Reshaping a nanobody against a BlaI/MecI/CopY family regulator

Our starting design is a nanobody that sits across helices and a strand of its target, a BlaI/MecI/CopY family transcriptional regulator from Actinomycetota. Every structure and effect described here is computed, with no experiment to confirm it.

Target: MAKKPVLEMKIMDILWDAGTGLTPGEVRDRMGVEHQVAYTTVMTVMVRLLKKGRLARTRRGRAYSYEPTENRAEYVARRMEELLHAAGDRSTALARFLENLSASERHDVRRALDEQ

Starting nanobody: EVQLQASGGGLVQAGGSLRLSCAASGSFDRIFSMAWYRQSPGKERELVAKSFNGFITYADSVKGRFTISNDAAKNTVDLQMNSLKPEDTAVYYCNAAVGTIDDGEYDVYYVWGQGTQVTVSS

Predicted structure:
Amino acid sequence: MAKKPVLEMKIMDILWDAGTGLTPGEVRDRMGVEHQVAYTTVMTVMVRLLKKGRLARTRRGRAYSYEPTENRAEYVARRMEELLHAAGDRSTALARFLENLSASERHDVRRALDEQ
Amino acid sequence: EVQLQASGGGLVQAGGSLRLSCAASGSFDRIFSMAWYRQSPGKERELVAKSFNGFITYADSVKGRFTISNDAAKNTVDLQMNSLKPEDTAVYYCNAAVGTIDDGEYDVYYVWGQGTQVTVSS
């Protein structure tokens, strides 16, 4: 069975790629054979994401359709901010992060900062 | 159960400013996000600005000109719109992701307010 953080990320990726709300059954169907996960496990993780406010849902007939409350970019940016705030020495954390960027990624960061 | 009331739209000349306000009322546990969307005739509705648990996102077209702010005590979200352009003309809608407890079961769903027209003349 996939670890819980890996399963959450897989479920979010499926929901982001879908561009529409999905039921837990539809999410499970899209996981493919390499991620054989019980329906009840998928449901449990999606309900936990819901309680965190990361998903919203709407009743459609007898099932709930779930959709993300953040798009992929919004989520990643928020997580990066949270990690940065958790750093004891933010300047060092940023320096280490920047050291490991590709030349293309450094260009993108510089452009984003200049557009601020 | 939850209602969003939007206000503050109107007619303004290019370069001018407007402030939109949206208030949430009704029975709920908490609000996870509040956002402003807009829709011009013949176009799809687009996100303008969003606050999710204090993290703020702007559409590229409004960065530096619009500022979102929320007051958790009053359950309101405001959109300060400066340096308005004719292309900002649209119906603006507020939106919230709301958590509720109904019959012992926790739920999170979207609520939409009625639109408020913003018209920017050249």
């Amino acid at each position: 069975m996939a670890k819980k953080p890996v399963l959450e990320m897989k479920i979010m990726d499926i929901l982001w790629d879908a561009g529409t709300g999905l039921t837990p059954g539809e999410v499970r169907d899209r996981m493919g054979v390499e991620h054989q996960v019980a329906y009840t496990t998928v449901m449990t993780v999606m309900v936990r994401l819901l309680k965190k406010g990361r998903l919203a849902r709407t009743r459609r007939g007898r099932a709930y359709s779930y959709e993300p409350t953040e798009n992929r970019a919004e989520y990643v940016a928020r997580r990066m901010e949270e990690l940065l705030h958790a750093a004891g020495d933010r300047s060092t954390a940023l320096a280490r992060f920047l050291e490991n960027l590709s030349a293309s990624e450094r260009h993108d960061v510089r452009r984003a900062l200049d557009e601020q | 159960e939850v209602q969003l009331q939007a206000s503050g739209g109107g007619l303004v000349q290019a370069g001018g400013s407007l402030r939109l306000s949206c208030a949430a009322s009704g029975s709920f546990d908490r609000i996870f996000s509040m956002a402003w969307y807009r829709q011009s005739p013949g176009k799809e509705r687009e996100l303008v600005a969003k606050s999710f648990n204090g993290f703020i996102t702007y559409a590229d077209s409004v960065k530096g000109r619009f500022t979102i702010s929320n007051d958790a005590a009053k359950n309101t979200v405001d959109l300060q719109m400066n340096s308005l352009k004719p292309e900002d003309t649209a119906v603006y809608y507020c939106n919230a992701a709301v958590g509720t407890i109904d019959d012992g079961e926790y739920d999170v769903y979207y609520v939409w307010g009625q639109g408020t027209q913003v018209t920017v003349s050249s």

Numbering runs sequentially along each chain, without an antibody scheme. In CDR1, binder F32 rests against target K52 and G53. In CDR2, binder K50, F52, F55 and T57 meet the target helix bearing E74, A77, R78 and E81. In CDR3, binder E105 through V108 gather around the target's strand residue R57, while binder Y110 reaches target T69. Each variant is built on the best design so far, which we call the reference, and is compared with it.

Is binding lost with F52D and D107K together? Yes, predicted binding declines sharply. Binder F52 lay against target G53, T69, E70 and R78, and binder D107 formed a salt bridge with target R57. The variant has no reliable pose. Removing a ring and facing arginine with another positive charge could both hurt, but we cannot divide the blame.

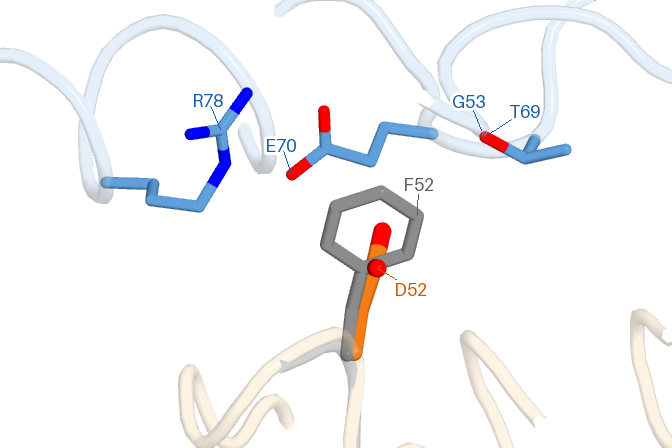
F52D laid onto the reference pose, with the old side chain gray, the new one orange, and target G53, T69, E70 and R78 blue. The close-ups each come from a single predicted structure, whose polar contacts are dashed; the text goes by what most predictions agree on, which may be fewer bonds.

Do F55R and T57Y make this a weaker binder? Yes, it is predicted to be weaker. Binder R55 gains a salt bridge to target E81 but loses the ring's contact with target A77. Binder Y57 still touches target E74 and adds a hydrogen bond to its backbone, while binder Y110 slips off target T69. The new polar bonds apparently cannot repay the lost packing.

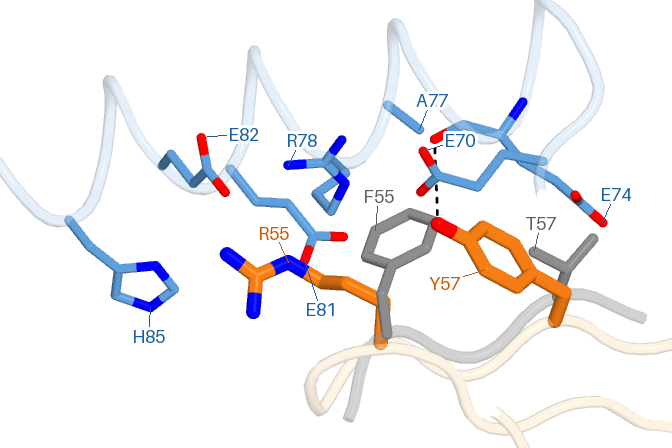
F55R and T57Y with target E74, A77, R78 and E81.

Does the variant with Y106Q and Y110R bind better or worse than the reference? Worse, by prediction. Binder Y106 leaned on target K51, and binder Y110 covered target A56, E67 and T69. Flexible polar chains may be poor substitutes for those rings, though the new pose is too uncertain to tell.

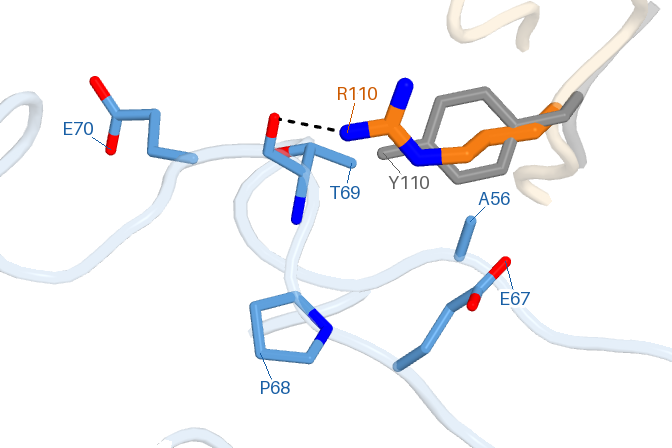
Y110R with target A56, E67, P68 and T69.

Is complex formation favored or disfavored by G54S with V108T? Strongly disfavored in the model, which finds no dependable placement. Binder G54 had no lasting contact, whereas binder V108 nestled against target L50 and A56 and bonded backbone to backbone with target R57. Serine could restrict the loop, and threonine brings a hydroxyl to a nonpolar patch.

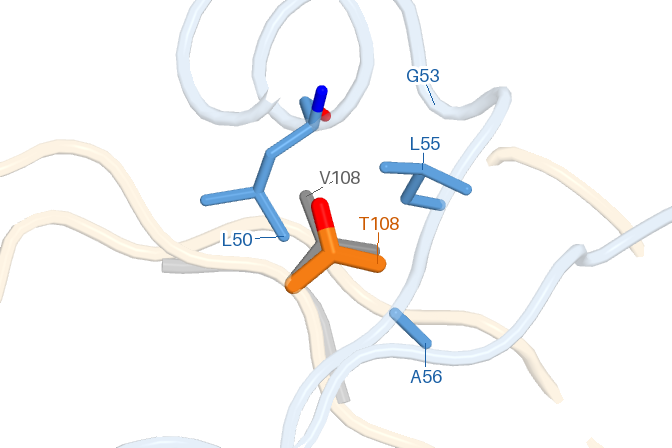
V108T laid onto the reference pose, with target L50, G53, L55 and A56.

Does V108T alone outperform the reference? No, it is predicted to underperform, again with an uncertain pose. Threonine has nearly valine's shape, so polarity beside target L50 and A56 is the likely trouble. The drop is smaller than for the pair, suggesting that G54S added a cost.

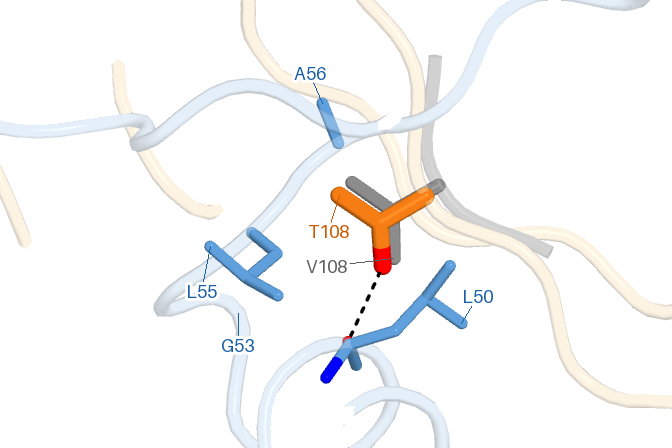
V108T with target L50, G53, L55 and A56.

Do we lose binding with Y106R? Yes, predicted binding declines, and no clear pose emerges. A tyrosine ring can lie along the hydrocarbon stem of target K51, whereas arginine may be repelled by that lysine's charge.

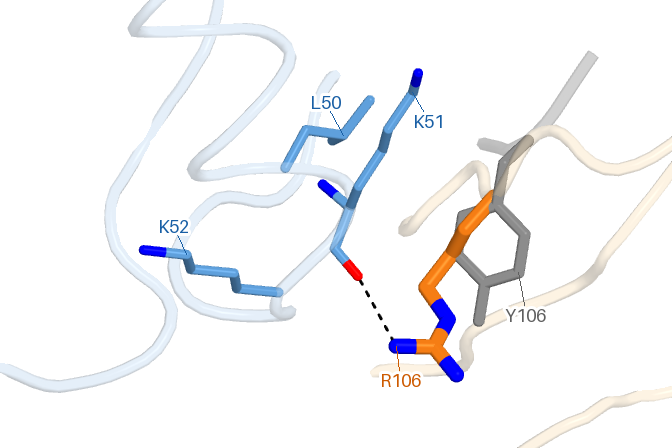
Y106R with target L50, K51 and K52.

Would the uncharged replacement Y106N make a weaker binder? Yes, far weaker in the prediction, with no trustworthy pose. Repulsion therefore cannot be the whole story at this position. Losing the broad ring against target K51 is an explanation that fits both replacements.

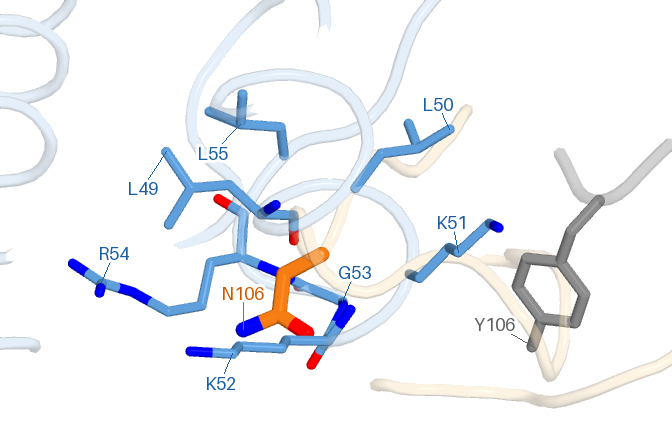
Y106N laid onto the reference pose, with target L49 through L55.

Is binding better or worse with D107W and V108G? Predicted binding is much worse. Tryptophan cannot form a salt bridge with target R57, and glycine offers no side chain to target L50 and A56. Either could explain why the model no longer settles on a placement.

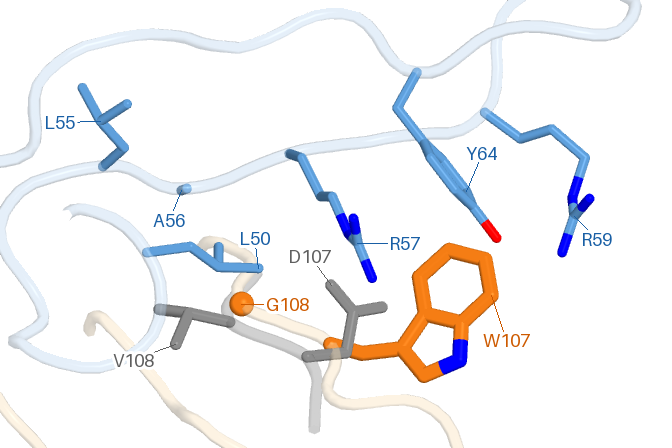
D107W and V108G with target L50, A56, R57 and Y64.

Do F55M and D107G favor or disfavor the complex? They strongly disfavor the modelled complex, leaving its geometry unresolved. A flexible chain replaces the ring on target A77, R78 and E81, and an acid facing target R57 disappears. Binder D107 has changed only alongside other residues, so its importance remains an inference.

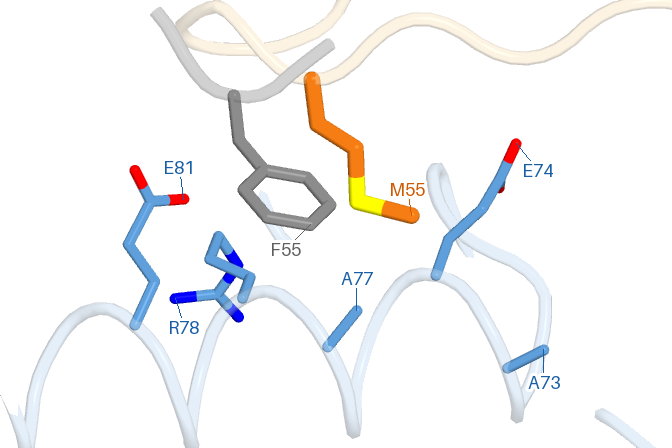
F55M with target E74, A77, R78 and E81.

Does Y109E outperform the reference? No, it falls far short in predicted binding and has no reliable pose. Binder Y109 only grazed target A56 and R57, so its contacts do not explain the loss. Perhaps its ring supports the shape of CDR3.

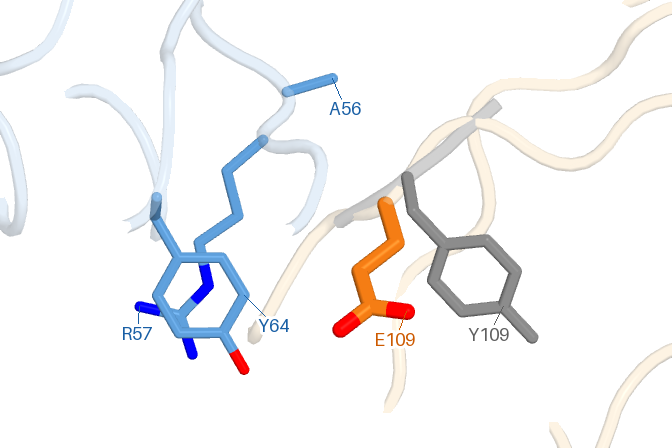
Y109E with target A56, R57 and Y64.

Is binding lost with I56K and A97V? No, predicted binding improves, and both replacements enter the reference. Binder A97 scarcely reached target T69, but the larger valine sits against it, while binder F52 gives up its own contact there. Binder position 56 makes no steady contact before or after. Filling space beside target T69 is a plausible reason, although neither replacement is tested alone.

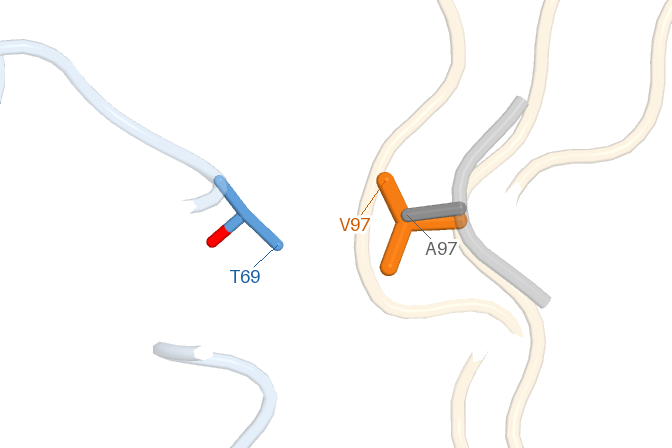
A97V with target T69.

Does F55D make the nanobody a weaker binder? Yes, it is predicted to be much weaker, and its placement becomes uncertain. Aspartate is probably too short and polar to cover target A77, R78 and E81 as the ring did, and the helix's glutamates may repel it.

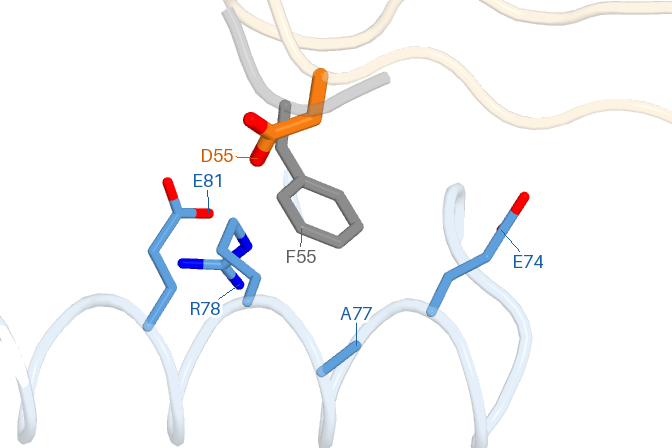
F55D with target E74, A77, R78 and E81.

Should we expect Y106L to bind better or worse than the reference? Far worse, says the prediction. Leucine still touches target K51, but its backbone hydrogen bond to target R57 is gone, as is the salt bridge from binder E105 to that arginine. A nonpolar contact alone seems insufficient to replace tyrosine.

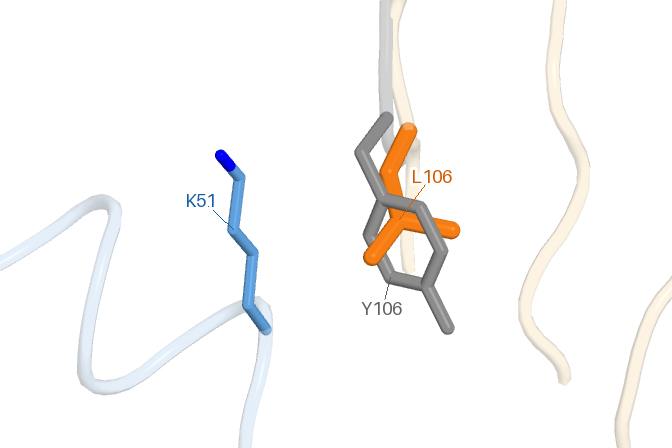
Y106L with target K51.

Is complex formation favored or disfavored by F55L? Disfavored, as computed. Leucine keeps target A77 and R78 but trades target E81 for E74, and binder Y106 loses its backbone bond to target R57. Leucine costs less than aspartate did, suggesting that nonpolar character helps and that the flat ring fits better still.

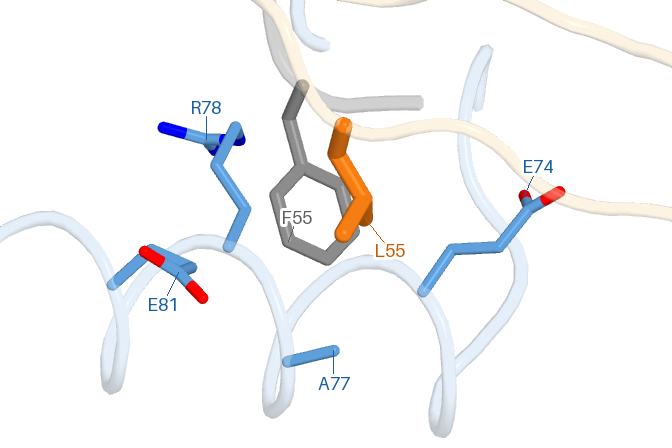
F55L with target E74, A77, R78 and E81.

Does E105D outperform the reference? No, their predicted binding is about the same, so the reference stays. The shorter acid loses its salt bridge to target R57, and binder Y106 loses its backbone bond there too. These same bonds vanished with Y106L, so their loss alone hardly explains that variant's large drop.

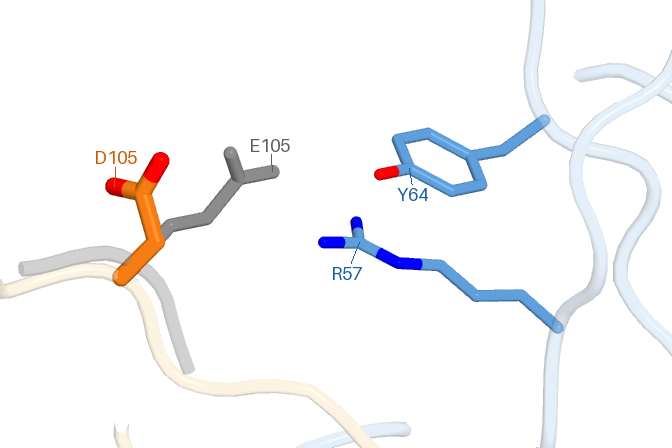
E105D with target R57 and Y64.

Do we lose binding with Y109D and Y110G? Yes, predicted binding falls steeply, with no settled pose. One ring brushed target A56 and R57, and the other lay against target A56 and E67. Removing both may cost contact surface and loosen CDR3.

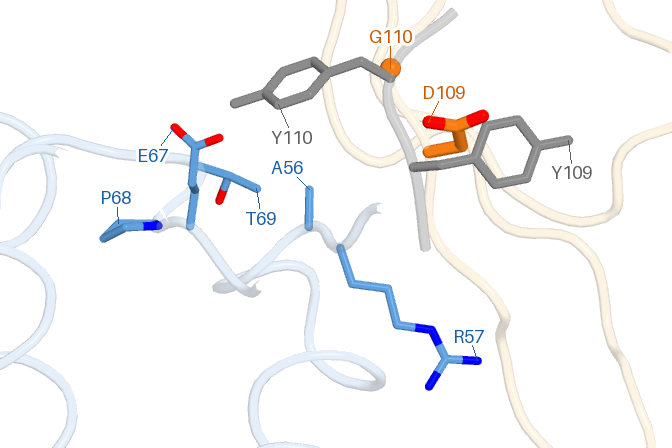
Y109D and Y110G with target A56, R57, E67 and T69.

Do F55W and E105Q make a weaker binder? Yes, a far weaker one in the model. Binder W55 touches target A77 and E81 but misses target R78, while neutral binder Q105 only skims target R57. Since E105D lost the salt bridge harmlessly, suspicion falls on the bulkier ring or the missing negative charge, which this pair cannot separate.

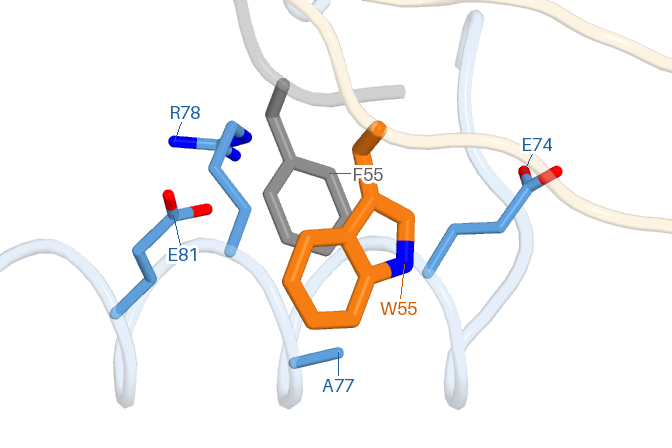
F55W with target E74, A77, R78 and E81.

Does Y109F bind better or worse than the reference? Better; predicted binding improves, and Y109F is carried forward. Phenylalanine grazes target A56 and R57 just as tyrosine did, and binder Y106 loses its backbone bond, so the contacts do not explain the gain. Set beside Y109E, this suggests that the ring is useful and the hydroxyl is not.

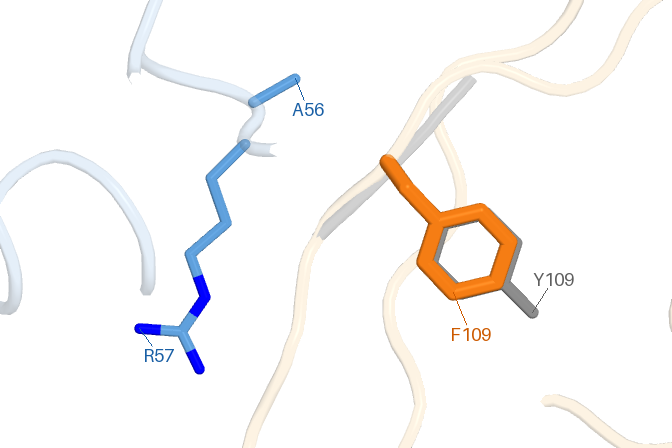
Y109F with target A56 and R57.

Is the complex favored or disfavored by S33I with Y110H? Favored in the prediction, and both are kept. Binder S33 had no steady contact, but isoleucine reaches target T69. Binder H110 only brushes target A56 and E67, giving up tyrosine's contact with target T69 and its hydrogen bond to the backbone of target P68. Meanwhile binder F32 gains target K51, and binder Y106 recovers its bond to target R57. A smaller ring may make room for isoleucine, but the credit belongs to the pair.

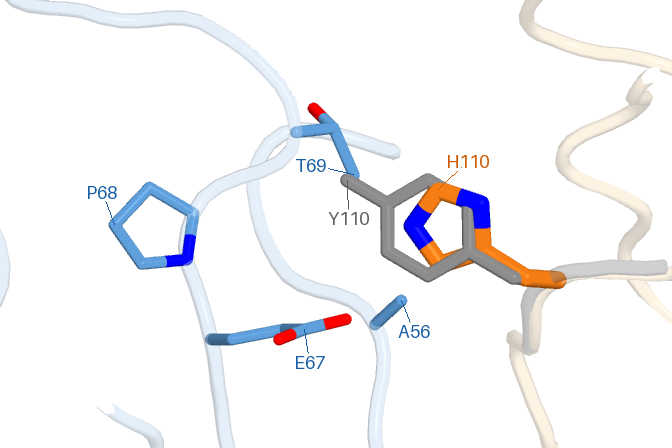
Y110H with target A56, E67, P68 and T69.

The best design overall thus carries S33I, I56K, A97V, Y109F and Y110H. It is predicted to bind far better than the start, and its interface is modelled with confidence.

Final nanobody: EVQLQASGGGLVQAGGSLRLSCAASGSFDRIFIMAWYRQSPGKERELVAKSFNGFKTYADSVKGRFTISNDAAKNTVDLQMNSLKPEDTAVYYCNAVVGTIDDGEYDVFHVWGQGTQVTVSS

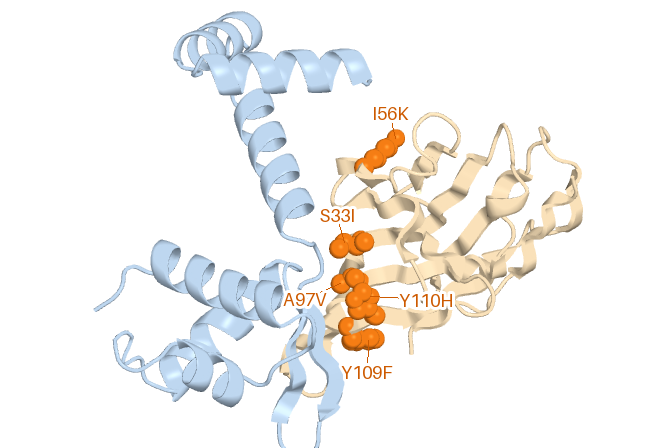
The whole final complex, with the target pale blue, the binder pale orange, and side chains that differ from the start as orange spheres.

What, then, does this target want? The predictions favor phenylalanine at binder position 55 across target A77, R78 and E81, tyrosine at binder 106 against target K51, and valine at binder 108 against target L50 and A56. They also favor phenylalanine at binder 109, despite its slight contact. Branched nonpolar side chains at binder 33 and 97 appear to suit target T69, though each arrived with a partner. The favored design retains binder rings F32 and F52, along with salt bridges from binder K50 to target E74 and from binder D107 to target R57. Binder E105 can be shortened to aspartate, and histidine serves at binder 110 when paired with I33.

The predictions argue against charged or aliphatic substitutes for the rings at binder 55 and 106, a small polar residue at 106, a hydroxyl at 108 and an acid at 109. Less directly, they caution against removing the acid at binder 107. Although this target surface is rich in charges, the modelled preference is largely for well-fitted rings and nonpolar side chains.